Designing a minibinder for a MaoC family dehydratase

A binder at this site has to cover oily side chains and also satisfy polar groups that would otherwise bond to water. The target, a MaoC family dehydratase from Alphaproteobacteria, presents both kinds of surface across strands, loops and short stretches of helix.

The target sequence is MFAAFRGVGENRIRESVGLAFEDFAPGQIFHHRPGITVYQTDNANEALVTLNQAAVHYDEHYASKTEFGRPLVVSTLTLQRAVGMGWKTFGRRKHIGGFSSIRLTAPVYAGDTLFSQTKILSTADDASDPECGMLDCEATVTRGETTVAVVTYTQALYRRDRGPFEALGY

The starting binder, 70 residues long, is GFSVDTSYDLSKPPTKEDLERDYEKLVRILNEMIKRWGKMSPEEQREIIEQLGRVVYNIDIIVARLALMQ

The binder's first helix lies against the target strand from F99 to L104, and its second reaches target S75 and the loops carrying F68, L72 and P107. All structures and binding outcomes here are computed, and none has been checked by measurement. Each mutant is made from the running best and compared with it. Changed residues always belong to the binder.

We begin with G38D, in the first helix, where the glycine has no steady contact with the target. Under G38D, the predicted affinity hardly moves. The aspartate finds no partner either, which probably explains the indifference, and the starting design remains the running best.

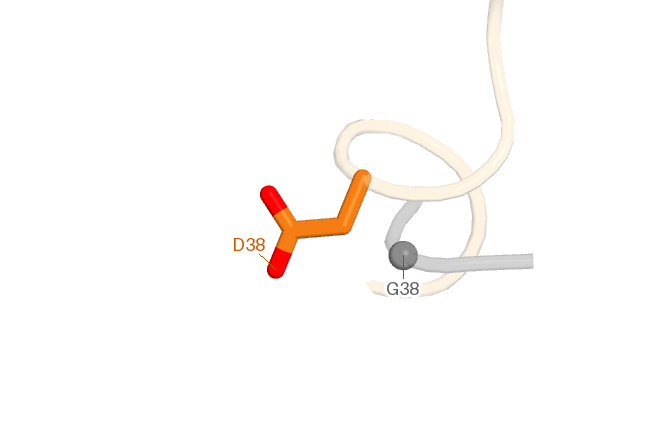
G38D, with no target residue near enough to draw; close-ups show the old side chain in gray, the new one in orange and target residues in blue. Here and below, any dashes link polar atoms that lie close in one sampled model; a bond that most other predictions lack is treated as absent in the text.

The next mutant combines K35S and A64Y. K35 grazes target F99, while A64, in the second helix, nestles against target F68, L72 and P107. The predicted effect on binding is negative, and no reliable bound arrangement emerges. A tyrosine ring may be too large for the alanine's space, although the serine could also contribute.

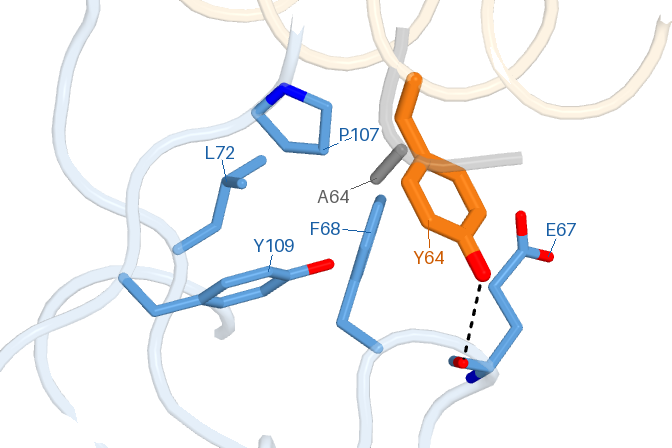
A64Y with target E67, F68, L72, P107 and Y109.

R54K exchanges one positive side chain for another at a second-helix position with no lasting target contact. This variant is predicted to be about as able to bind as the running best. The lysine also stays clear of the target, so there seems little to gain or lose, and the change is set aside.

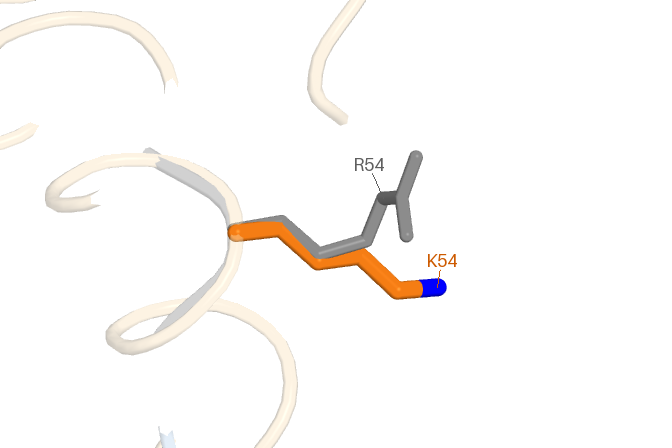
R54K, with no target residue within drawing range.

I61E replaces an isoleucine that rests on target F68. In summary, the prediction is a setback. The complex can no longer be modelled with confidence, plausibly because a carboxylate is costly to strip of water and makes a poor cover for an aromatic ring.

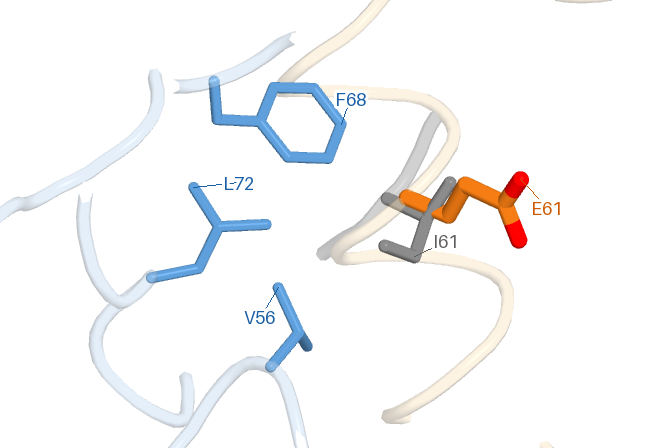
I61E, overlaid on the earlier pose, with target V56, F68 and L72.

Now take L30M with A64E. L30 only brushes target L104, and A64 sits against target F68, L72 and P107. Under this pair, the predicted affinity moves downward, and the binder's placement becomes uncertain. A longer, charged side chain among three nonpolar neighbors is the likelier cause, but the two changes cannot be separated.

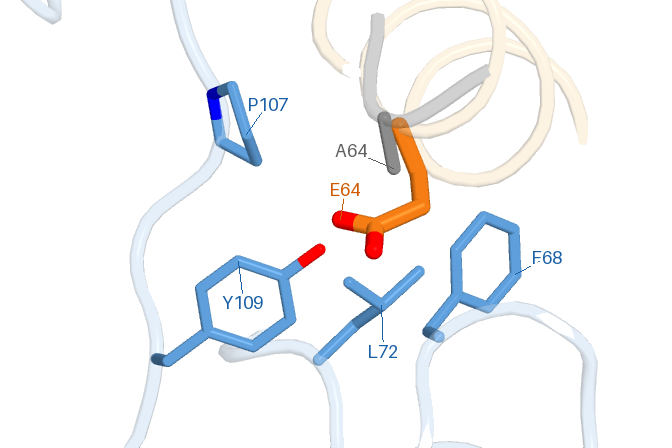
A64E, overlaid on the earlier pose, with target F68, L72, P107 and Y109.

E24Q comes together with D60H. E24 has no steady partner, whereas D60 lies against target H57, V74 and S75 and hydrogen bonds to both the backbone and the side chain of S75. The computed effect on binding is negative, with no dependable model of the complex. A carboxylate can accept hydrogen bonds from a backbone NH and a hydroxyl at once, and a bulkier histidine probably cannot copy that geometry. E24Q may share the blame.

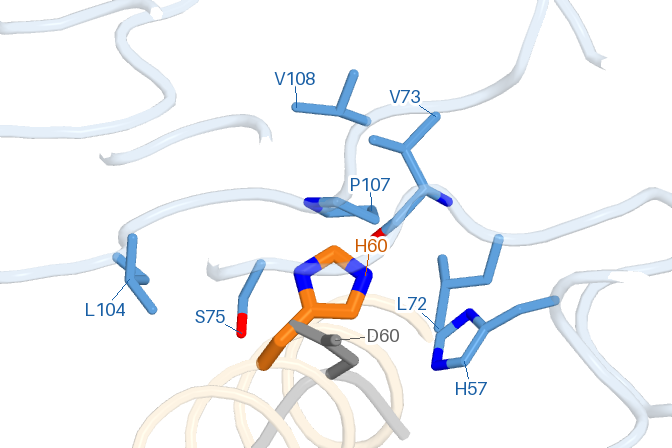
D60H with target H57, L72, V73, S75, L104, P107 and V108.

V63M and R65A both alter the second helix. V63 touches target A106 and P107, and R65 forms a salt bridge with target E67 while leaning on target F68. The variant is expected to be less able to bind, and it has no convincing docked position. Alanine cannot keep the salt bridge, and methionine may crowd the loop; either could account for the result.

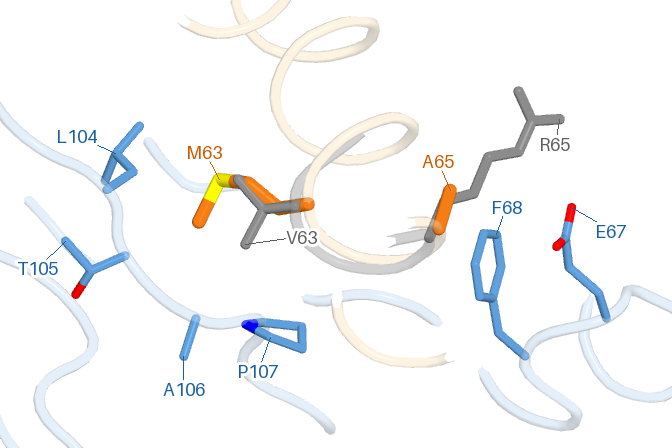
V63M and R65A, overlaid on the earlier pose, with target E67, F68 and L104 through P107.

E24D with V63T shortens an acid that has no steady contact and alters the valine on target A106 and P107. The predicted verdict is a setback, and the binding geometry is unresolved. Threonine keeps valine's shape but trades a methyl for a hydroxyl, which may suit this nonpolar spot poorly. Its effect is not isolated from that of E24D.

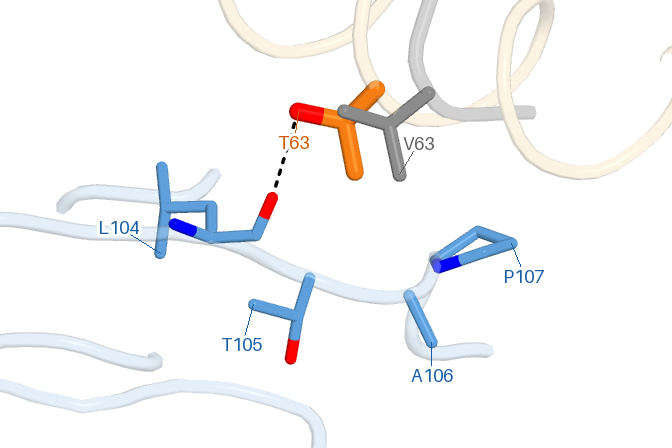
V63T with target L104, T105, A106 and P107.

Y23L replaces a first-helix tyrosine that hydrogen bonds to the backbone of target L104. Under Y23L, the computed affinity falls, and no trustworthy complex is found. Leucine's side chain cannot hydrogen bond, so it probably leaves that backbone group without a partner.

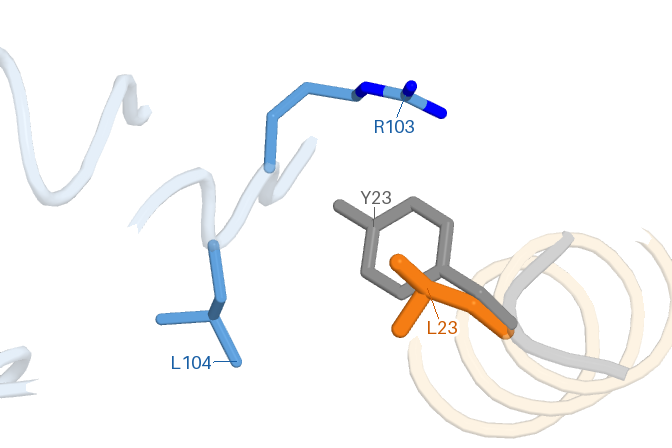
Y23L, overlaid on the earlier pose, with target R103 and L104.

Consider Y57F with A67E. Y57 lies on target A54 and V56, and A67 on target P107. The predicted effect on binding is roughly neutral. F57 keeps both contacts, suggesting that the hydroxyl is dispensable. The binder's E67 still touches P107 and adds a salt bridge to target R143. Elsewhere, L30 replaces N31 against target I102, and D60 loses touch with target V74. Gains and losses may cancel, and the starting design stays the running best.

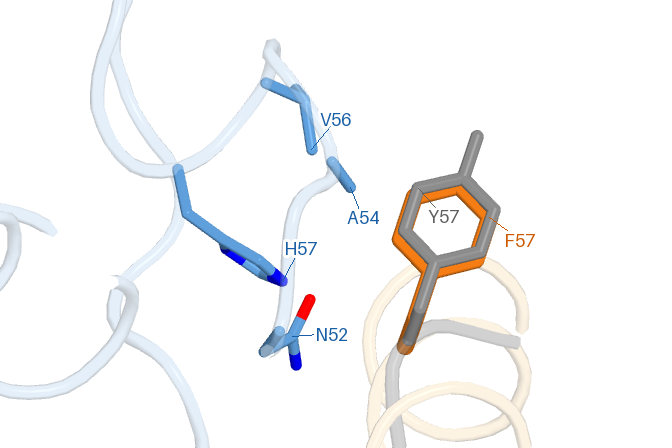
Y57F with target N52, A54, V56 and H57.

A64Q changes only the alanine facing target F68, L72 and P107. This variant is predicted to be less able to bind, and its position on the target is in doubt. Glutamine is uncharged, so together with the tyrosine and glutamate mutants it suggests a limit on size here.

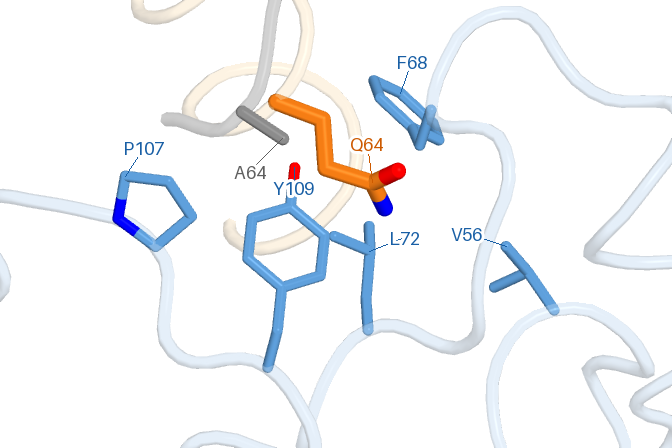
A64Q, overlaid on the earlier pose, with target V56, F68, L72, P107 and Y109.

A64P puts proline in place of that alanine, with its same three target neighbors. In summary, the prediction is a large improvement, and this mutant becomes the running best. P64 keeps all three contacts. In the first helix, Y23 and L26 gain contact with target I102, and E20 forms a salt bridge with target R103. N31 leaves I102, while V63 and A67 leave target P107. Proline is compact and tends to bend a helix, so it may reseat the binder, though the contacts alone do not explain so large a gain.

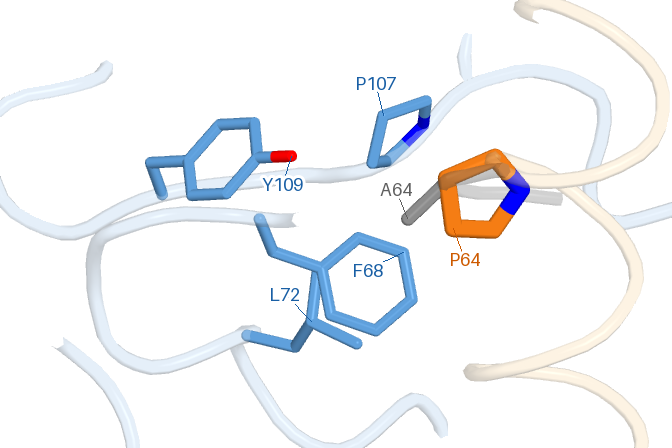
A64P with target F68, L72, P107 and Y109.

On this background comes Y23Q. The tyrosine now lies along target I102, R103 and L104 and still hydrogen bonds to the L104 backbone. Under Y23Q, the predicted affinity moves upward, giving a new running best. Q23 keeps the hydrogen bond and the contacts with I102 and R103. V27 gains target F99 and S100, and V63 regains target P107, while the E20 salt bridge and a contact between binder E50 and target L51 disappear. A slimmer polar side chain may let the helix settle along the strand.

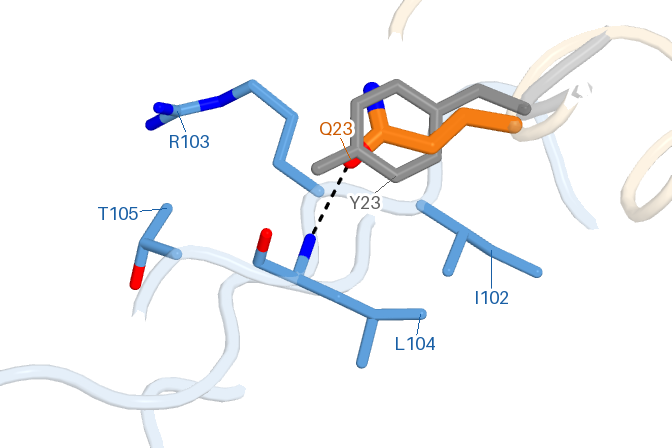
Y23Q with target I102, R103, L104 and T105.

Q23E and P64S are then made together. Q23 touches target I102 and R103 and bonds to the L104 backbone, while P64 meets target F68, L72 and P107. The predicted effect on binding is positive, and both changes enter the running best. E23 preserves the glutamine's contacts. S64 keeps F68 and L72, and A67 takes over its contact with P107. Binder L68 now rests on target E67, where R65 loses its close packing but has a salt bridge. Glutamate may be a stronger hydrogen-bond acceptor and serine is still small, but neither can be credited alone.

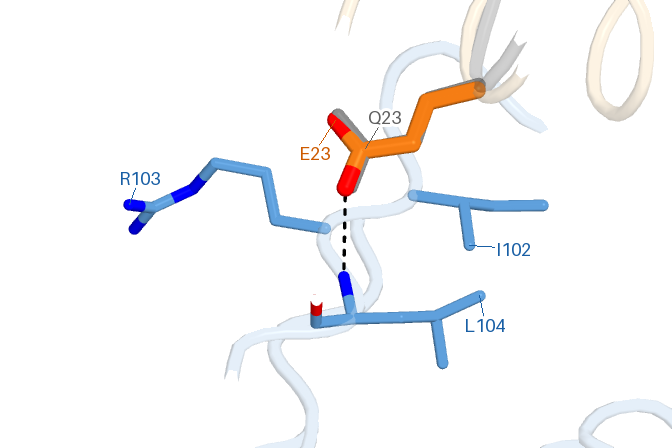
Q23E with target I102, R103 and L104.

V27H replaces a valine that spans target F99, S100, S101 and I102. The variant is expected to be less able to bind. H27 retains only S100 and I102, although L26 picks up target L79 and N31 picks up target G98. The larger, more polar ring probably fits the strand less snugly than valine does.

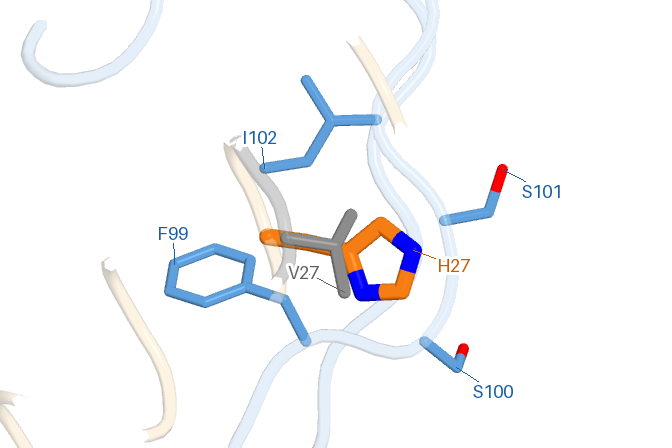
V27H with target F99, S100, S101 and I102.

E23K is paired with L30F. E23 bonds to the target L104 backbone and touches I102 and R103, and L30 now rests on target F99. The predicted verdict is a large setback, with no credible bound model. Lysine's ammonium group cannot accept a hydrogen bond and brings positive charge near R103. The bulk of phenylalanine may add to the loss.

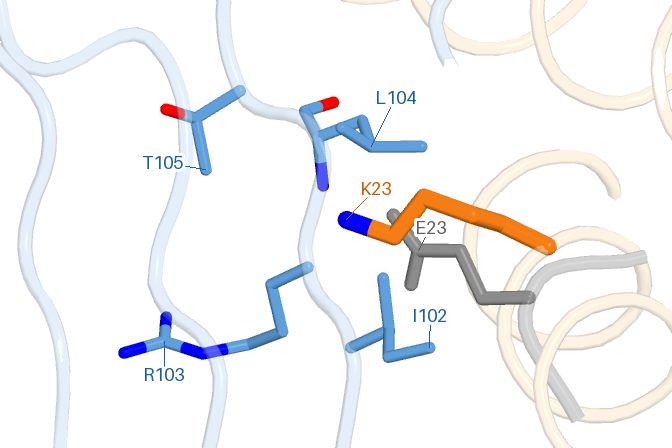
E23K, overlaid on the earlier pose, with target I102, R103, L104 and T105.

E23I changes that glutamate alone, at its post beside target I102, R103 and the L104 backbone. Under E23I, the predicted affinity drops sharply, and the binder cannot be placed reliably. As with leucine, the likely reason is that a hydrocarbon side chain cannot supply the hydrogen bond.

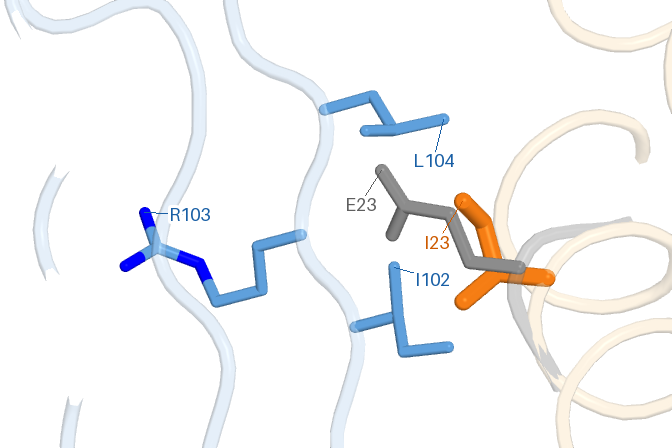
E23I with target I102, R103 and L104.

The overall best is the mutant from Q23E and P64S, which differs from the start by Y23E and A64S. It is predicted to bind far better than the start, and its interface is modelled with confidence.

Its sequence is GFSVDTSYDLSKPPTKEDLERDEEKLVRILNEMIKRWGKMSPEEQREIIEQLGRVVYNIDIIVSRLALMQ

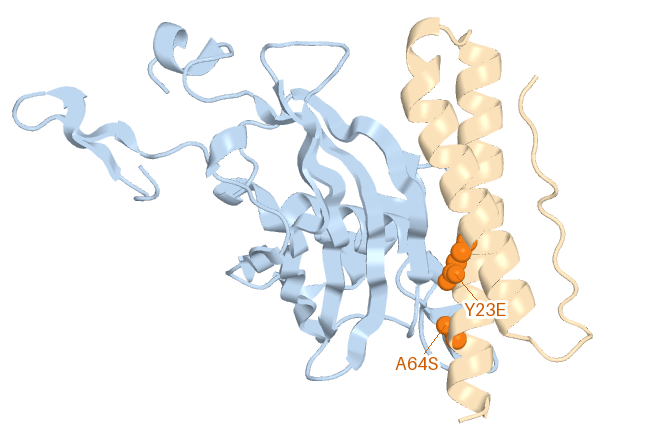
The final complex, with the target in pale blue, the binder in pale orange and side chains that differ from the start as orange spheres.

Along the target strand, the predictions favor a hydrogen-bond acceptor at binder position 23 to meet the L104 backbone. Glutamine does better than tyrosine, and glutamate appears in the best design; leucine, isoleucine and probably lysine are to be avoided. Valine is preferred to histidine at 27, with L26, L30, N31 and I34 completing the cover of target F99 and I102.

On the second helix, the predictions favor a compact residue at 64, such as proline or serine, and disfavor glutamine and probably glutamate and tyrosine. Position 61 should stay nonpolar against target F68, and an aromatic ring serves at 57. Paired changes give weaker support for keeping D60 on target S75, V63 on target A106 and P107, and R65 on target E67. The changes tried at 38 and 54, away from the target, offer no predicted gain.